Client: The target is the addiction module toxin RelE from Verrucomicrobiota: MKKPVEIILSTIHVGNVRRVVTLGIDDQDLAKKFLTKLGKDDGRKLQQLTARISRVADHHTYEHETIFNHVGDGLYEFKRPGIRLYAFYDSLGNDHHLILCTSGGTKNNKKEQNADITKAKQLKDRYFKAKADNPDHIVIEEDTP

The starting minibinder is: MTAEEMEELTYWVYVKILILLNKIAWIEEEAEKKGKKLSEEDKKAIKKLLSKIKRLLDSYKKAFEEFEKEQ

Modelled complex:
């Protein structure tokens, strides 16, 4: 008997408009690992990326596509030169406006960027599959360290 | 918990606090651009953000103390 896929959403920030979370699937949360490693390796880039996260979380419209761009098939990216954090939108229960971060990348090579996008789309698809199968089993973790 | 896991928790807390500090700085920057003092609404918002930061630090301290006891 296969175990059900486990989805745990770790909250980065609850903004004025949207909640931003990282997507944990079966004990792997690639976006969380990416952000924590970025903080260790390059705090200035993390500071710039989190400022973009705050703007998207706090405003109904963000007219500057340089900070949160659609990259196809419902996938978006928080962008600055040299780093990308991929994410998508959803609604879940009483959280009507979620942004779920799947994974990050640091490469500027087109082939590697396309591979990063493909991986992020696969994570999005795994999330929606799990949600369709067992929506009540998706856990949103609040303000924990 | 291993030392590596505790280090990851430290940087996760750093991510969250950095977001909250960025919001405070942005409120202050917007007031400066307008040449105005912080409004009462701005002050209230900053105090709420500071309270969230305090709660995160309190939780982190507790997590570190538990890690320390396990060593």
């Amino acid at each position: 008997m296969k175990k059900p896929v486990e989805i745990i959403l770790s909250t980065i920030h609850v903004g004025n408009v949207r909640r931003v979370v990282t997507l944990g699937i079966d004990d792997q949360d690639l976006a969380k690992k990416f952000l924590t490693k970025l903080g260790k390796d390059d705090g200035r880039k993390l500071q710039q990326l989190t400022a973009r996260i705050s703007r998207v979380a706090d405003h109904h419209t963000y007219e500057h596509e340089t900070i949160f761009n659609h990259v196809g098939d419902g996938l978006y990216e928080f962008k600055r030169p040299g780093i990308r954090l991929y994410a998508f939108y959803d609604s879940l229960g009483n959280d009507h406006h979620l942004i779920l971060c799947t994974s990050g990348g640091t490469k500027n090579n087109k082939k590697e960027q396309n591979a990063d996008i493909t991986k992020a789309k696969q994570l999005k698809d795994r999330y929606f599959k799990a949600k369709a199968d067992n929506p009540d089993h998706i856990v949103i973790e609040e303000d924990t360290p | 918990m291993t030392a590596e896991e505790m280090e990851e928790l430290t940087y996760w807390v750093y991510v969250k606090i950095l977001i909250l500090l960025n919001k405070i700085a942005w409120i202050e920057e917007e007031a400066e651009k307008k040449g105005k003092k912080l409004s009462e609404e701005d002050k209230k918002a900053i105090k709420k953000l500071l309270s969230k930061i305090k709660r995160l630090l309190d939780s982190y301290k507790k997590a570190f103390e538990e890690f320390e006891k396990e060593q």

Consultant: All structures and binding effects here are a model's predictions, presumably reasonable but not measured.

Client: The first mutant changes the binder's V to T at position 15, W to F at 26 and S to N at 59. What happens?

Consultant: The predicted effect is neutral, so the start remains the running best. In binder helix 1, the more polar T15 keeps target L46 but loses L35, and F26 finds no steady partner. In helix 2, N59 only grazes target P145, where serine packed.

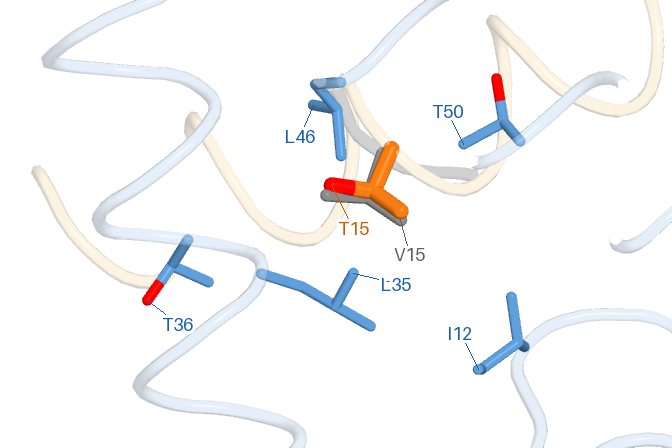
V to T at binder position 15 near target L35 and L46, with the old side chain gray, the new orange and target residues blue. The close-ups each come from a single predicted structure, whose polar contacts are dashed; the text goes by what most predictions agree on, which may be fewer bonds.

Client: What about E to Y at position 7, W to E at 12 and Y to I at 60?

Consultant: The predicted effect is strongly negative, with no reliable binding pose. Binder E7 formed a salt bridge with target K40, and W12 lay against target S10, I12, T22, K32 and T36. Replacing that broad ring with a charge is plausibly costly, though no mutation is isolated.

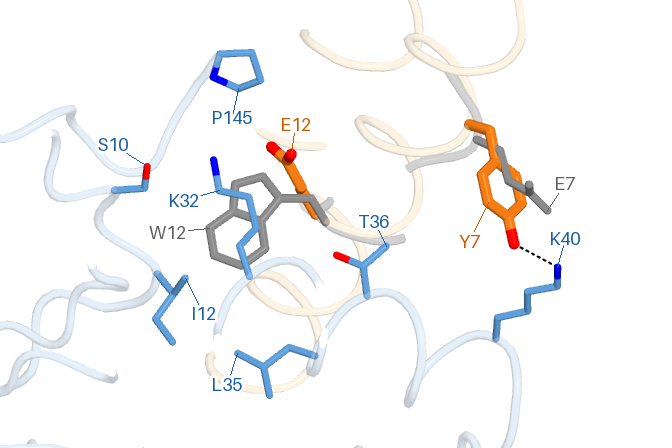
W to E at position 12 and E to Y at 7, near target I12, K32 and K40.

Client: And W to Y at position 12, V to I at 15 and W to Y at 26?

Consultant: This is computed to be highly unfavorable, leaving the placement uncertain. Tyrosine may cover too little of W12's site, or isoleucine may crowd target L35 and L46.

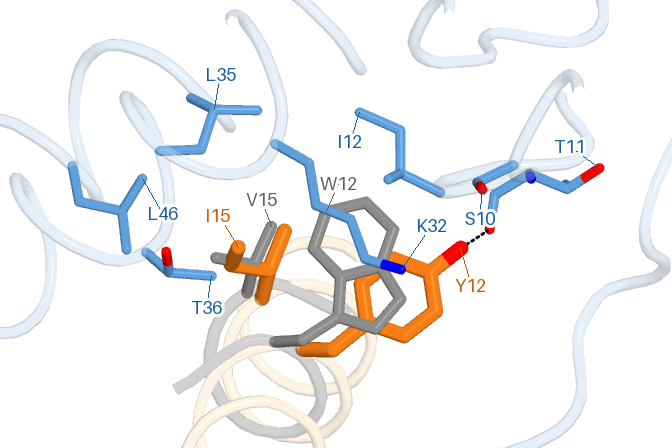
W to Y at position 12 and V to I at 15, near target I12, L35 and L46.

Client: How about N to T at position 22, K to S at 23 and W to T at 26?

Consultant: The predicted effect is positive, making this the running best. Binder T22 trades hydrogen bonds with target Q47 and T50 for packing against A51 and S54. Binder S23 gives up lysine's salt bridge to target D58 but hydrogen-bonds to H13, S54 and D58. Binder K52 also reaches the backbone of target V14. Shorter side chains may let the helix sit closer.

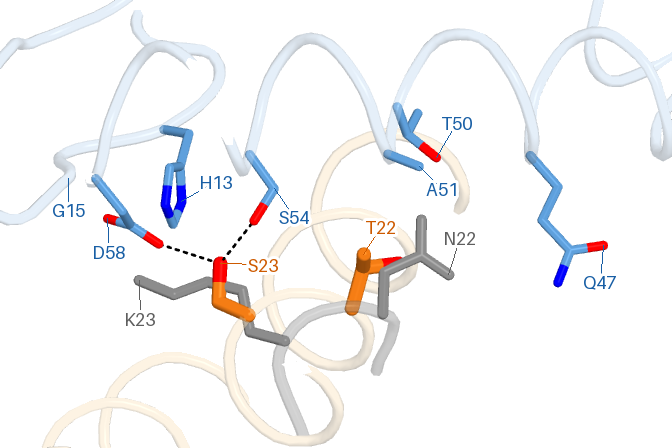
K to S at position 23 and N to T at 22, near target H13, A51, S54 and D58.

Client: Y to L at position 11, with S to N at 59?

Consultant: That pair is computed to be unfavorable and is dropped. Binder Y11 covered target T36, G39 and K40, whereas leucine misses G39. N59 loses target P145 but appeared in a neutral mutant, so I suspect the missing ring, which suits the flat surface over a glycine.

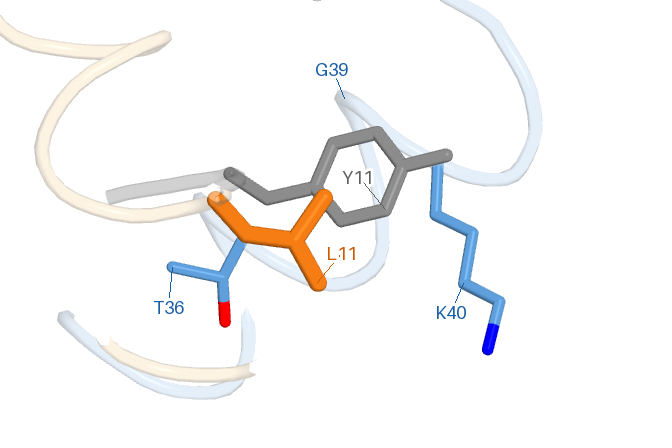
Y to L at position 11, near target T36, G39 and K40.

Client: What does T to F at position 26 do, with A to Q at 45?

Consultant: It is computed to be favorable and becomes the running best. Binder T26 hardly reached the target, while F26 rests on a target helix at A51, S54 and R55. Q45, in binder helix 2, only brushes target N16. F26 had no steady contact earlier, so its packing may depend on the smaller residues at 22 and 23.

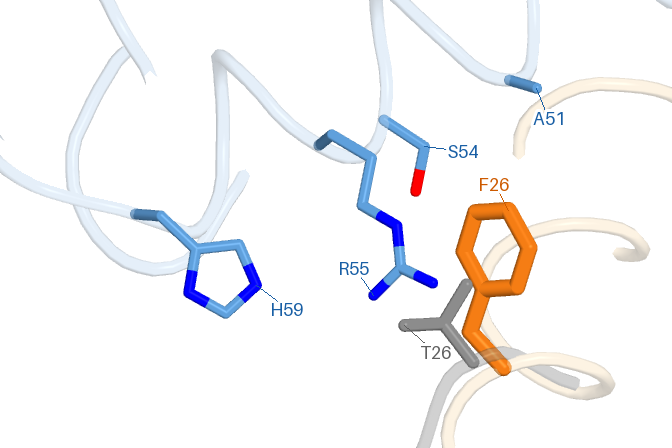
T to F at position 26, near target A51, S54 and R55.

Client: Next, E to D at position 8, Y to F at 11 and V to R at 15?

Consultant: The predicted effect is sharply negative, and no dependable pose emerges. Binder E8 paired with target K33, and Y11 loses its hydroxyl. My main suspect is arginine, long and charged where valine met the hydrophobic target L35 and L46.

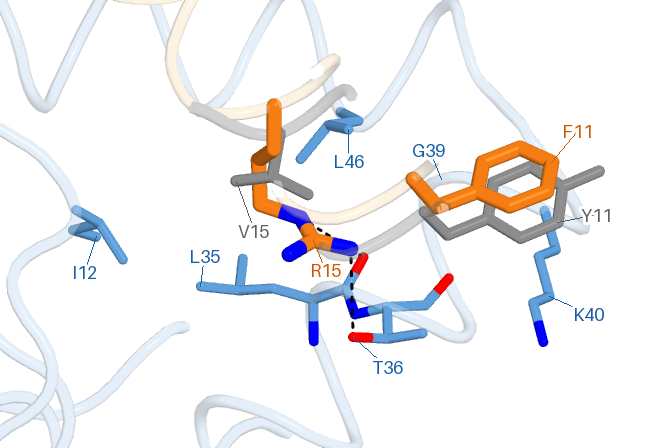
V to R at position 15 and Y to F at 11, near target L35, G39 and L46.

Client: Y to L at position 14 and S to K at 23?

Consultant: Together they are computed to be very unfavorable. Binder L14 keeps target L46 but loses G39. K23 regains the salt bridge to target D58 but forfeits hydrogen bonds to H13 and S54, and binder I19 and F26 lose some packing. Lysine may be too long here.

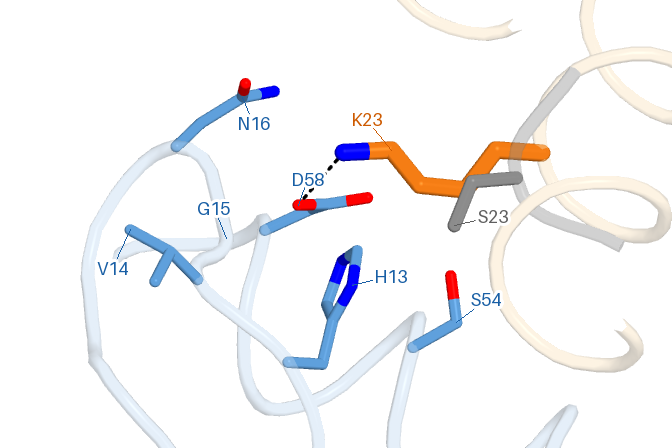
S to K at position 23, near target H13, S54 and D58.

Client: And Y to L at position 14, T to A at 22 and L to I at 56?

Consultant: Here the predicted effect is positive, giving a new running best. Binder A22 still touches target A51, while S23 gains hydrogen bonds to target S54 and D58, and K16 a salt bridge to target D143. I56 stays peripheral. L14 again keeps only target L46, which points to K23 as the previous mutant's problem.

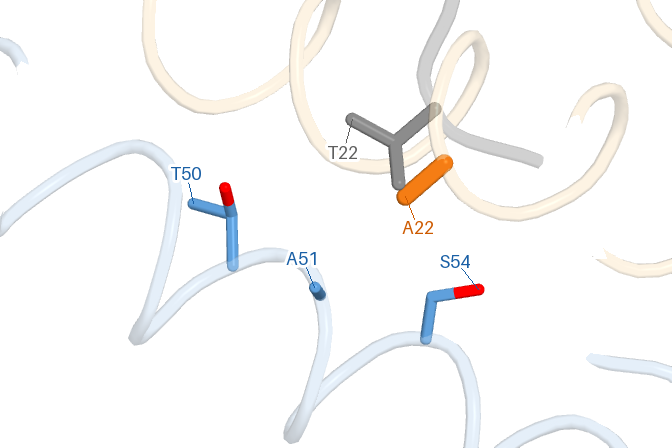
T to A at position 22, near target T50, A51 and S54.

Client: K to L at position 16, R to K at 55 and A to K at 63?

Consultant: The predicted effect is negligible, so the running best stands. Binder L16 swaps the salt bridge for packing on target I12 and D143, while binder K52 picks up that bridge, perhaps compensating. K55 and K63 merely skim the target's tail.

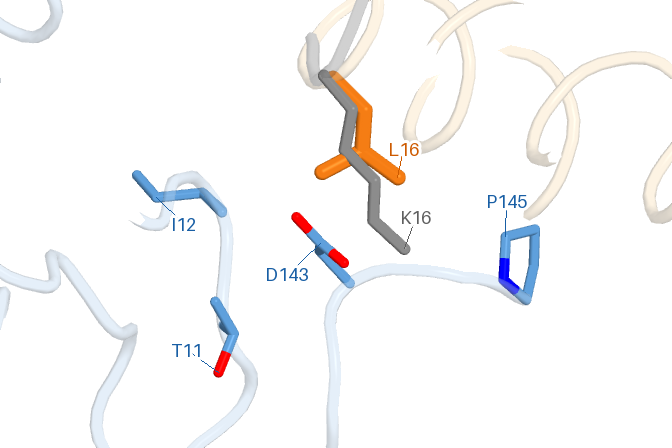
K to L at position 16, near target I12 and D143.

Client: What if leucine goes in three places: E to L at position 8, W to L at 12 and K to L at 16?

Consultant: That is computed to be severely unfavorable, with no trustworthy pose. L16 was just tolerated and E8 only grazed target T36, so losing W12's broad packing is the likeliest cause.

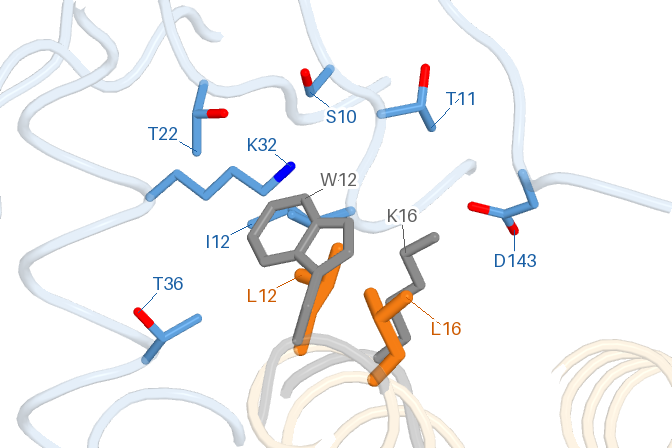
W to L at position 12 and K to L at 16, overlaid on the earlier design's pose near target I12, K32 and D143.

Client: K to N at position 16, L to V at 18 and Q to N at 45?

Consultant: A large negative effect is predicted. Binder N16 loses the salt bridge to target D143, V18 shifts from target L46 toward Q47, and N45 drops glutamine's hydrogen bond to target N16. All are shorter and may simply lack reach.

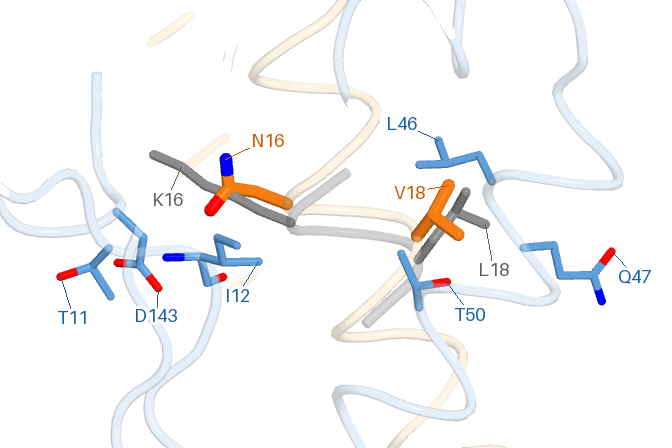
K to N at position 16 and L to V at 18, near target L46, Q47 and D143.

Client: I to A at position 19, with R to K at 55?

Consultant: The pair is computed to be roughly neutral and is not kept. Binder I19 nestled among target I12, H13, T50, I53 and S54. Alanine keeps H13 and forms a backbone hydrogen bond to S54. New packing by binder L18 and L20 may offset the loss, but the contacts don't fully explain this tolerance.

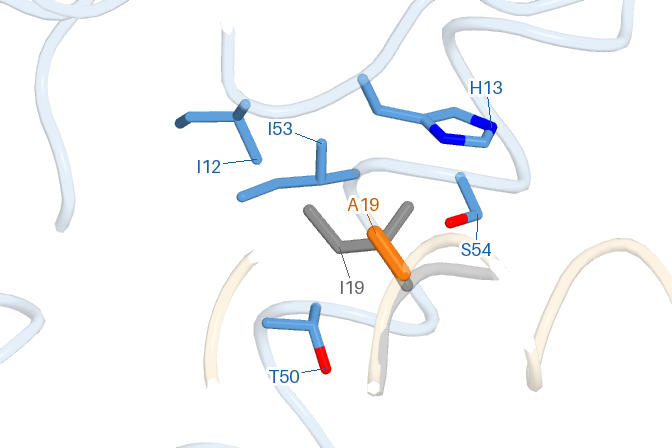
I to A at position 19, near target I12, H13, T50 and I53.

Client: L to I at position 18 and I to Y at 19?

Consultant: The predicted effect is heavily negative, and the binder has no convincing placement. Tyrosine may overfill I19's pocket, or the branched I18 may fit target L46 and T50 less well than leucine.

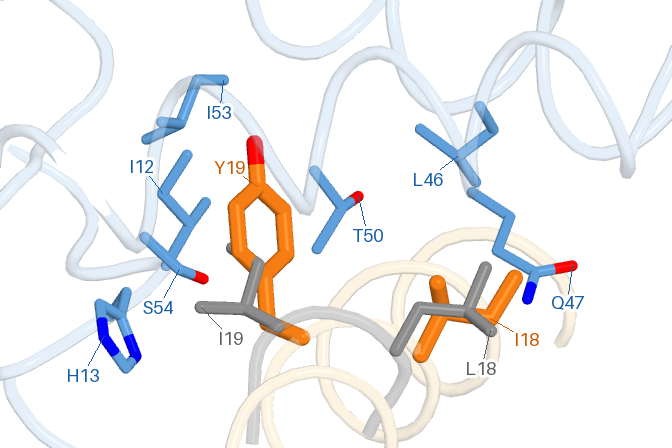
I to Y at position 19 and L to I at 18, near target H13, L46 and T50.

Client: E to Q at position 8, Y to W at 11 and I to W at 19?

Consultant: These are computed to be deeply unfavorable, again without a reliable pose. A large ring at 19 recurs, suggesting limited room between the target's strand and helix, although W11 could also disturb packing on target G39.

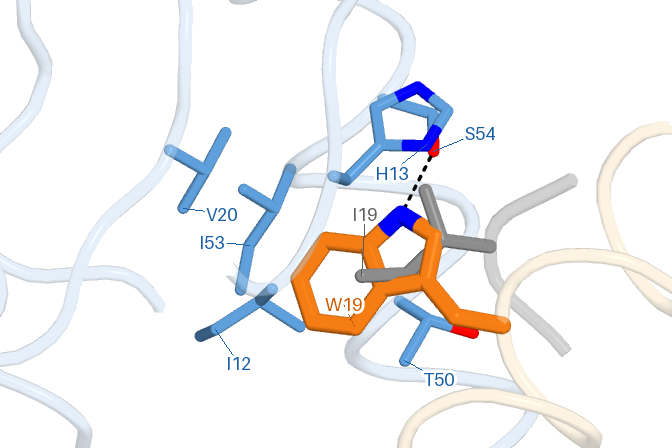
I to W at position 19, near target I12, H13, T50 and I53.

Client: E to K at position 7, A to N at 22 and E to P at 30?

Consultant: The predicted effect is negative, so the running best is unchanged. Binder K7 puts a like charge beside target K40, replacing a salt bridge. N22 restores hydrogen bonds to target Q47 and T50, but binder K16 and Q45 lose their polar links. P30 has no steady target contact, yet could distort the helix.

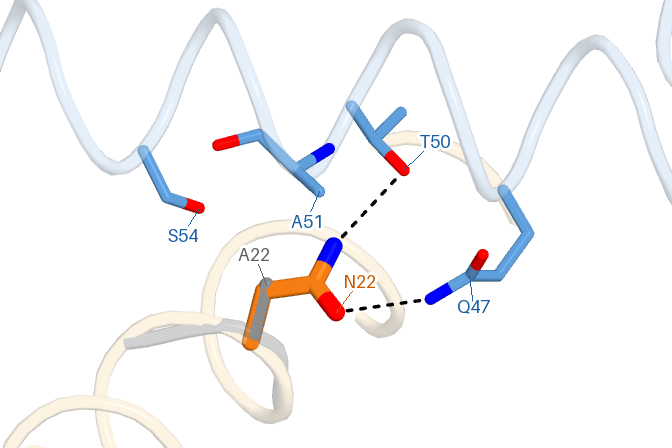
A to N at position 22, near target Q47, T50 and A51.

Client: Which design is best overall?

Consultant: The ninth mutant, whose predicted effect relative to the start is strongly positive and whose interface is confidently modelled. It carries L14, A22, S23, F26, Q45 and I56: MTAEEMEELTYWVLVKILILLASIAFIEEEAEKKGKKLSEEDKKQIKKLLSKIKRILDSYKKAFEEFEKEQ

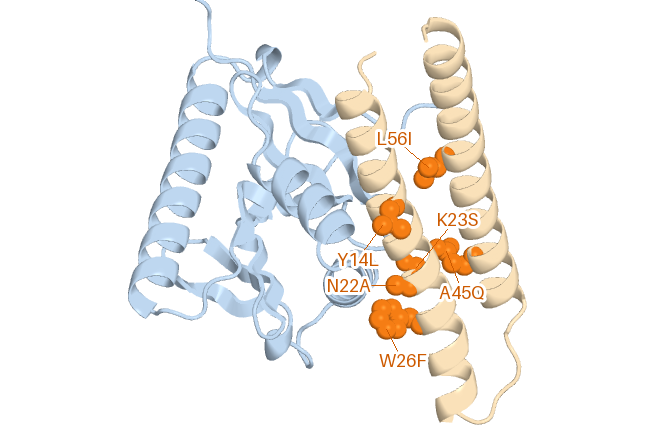
The final complex, with the target pale blue, the binder pale orange and side chains differing from the start as orange spheres.

Client: What does this target want from a binder?

Consultant: The predictions favor an interface carried by binder helix 1: Y11 over target G39, W12 against target I12 and K32, and aliphatic residues at 14, 15 and 18 around target L46. Position 19 suits isoleucine and tolerates alanine. Small residues at 22 and 23 go with F26 lying on target A51, S54 and R55, while binder S23 hydrogen-bonds to target S54 and D58. Binder E7 complements target K40, and in helix 2, Q45 and K52 bond to target N16 and V14.

They argue against replacing W12, charge at 15, large rings at 19, lysine at 7 or 23, and shortening 16, 18 and 45 together. Every mutant combined mutations, so each single-position preference remains an inference.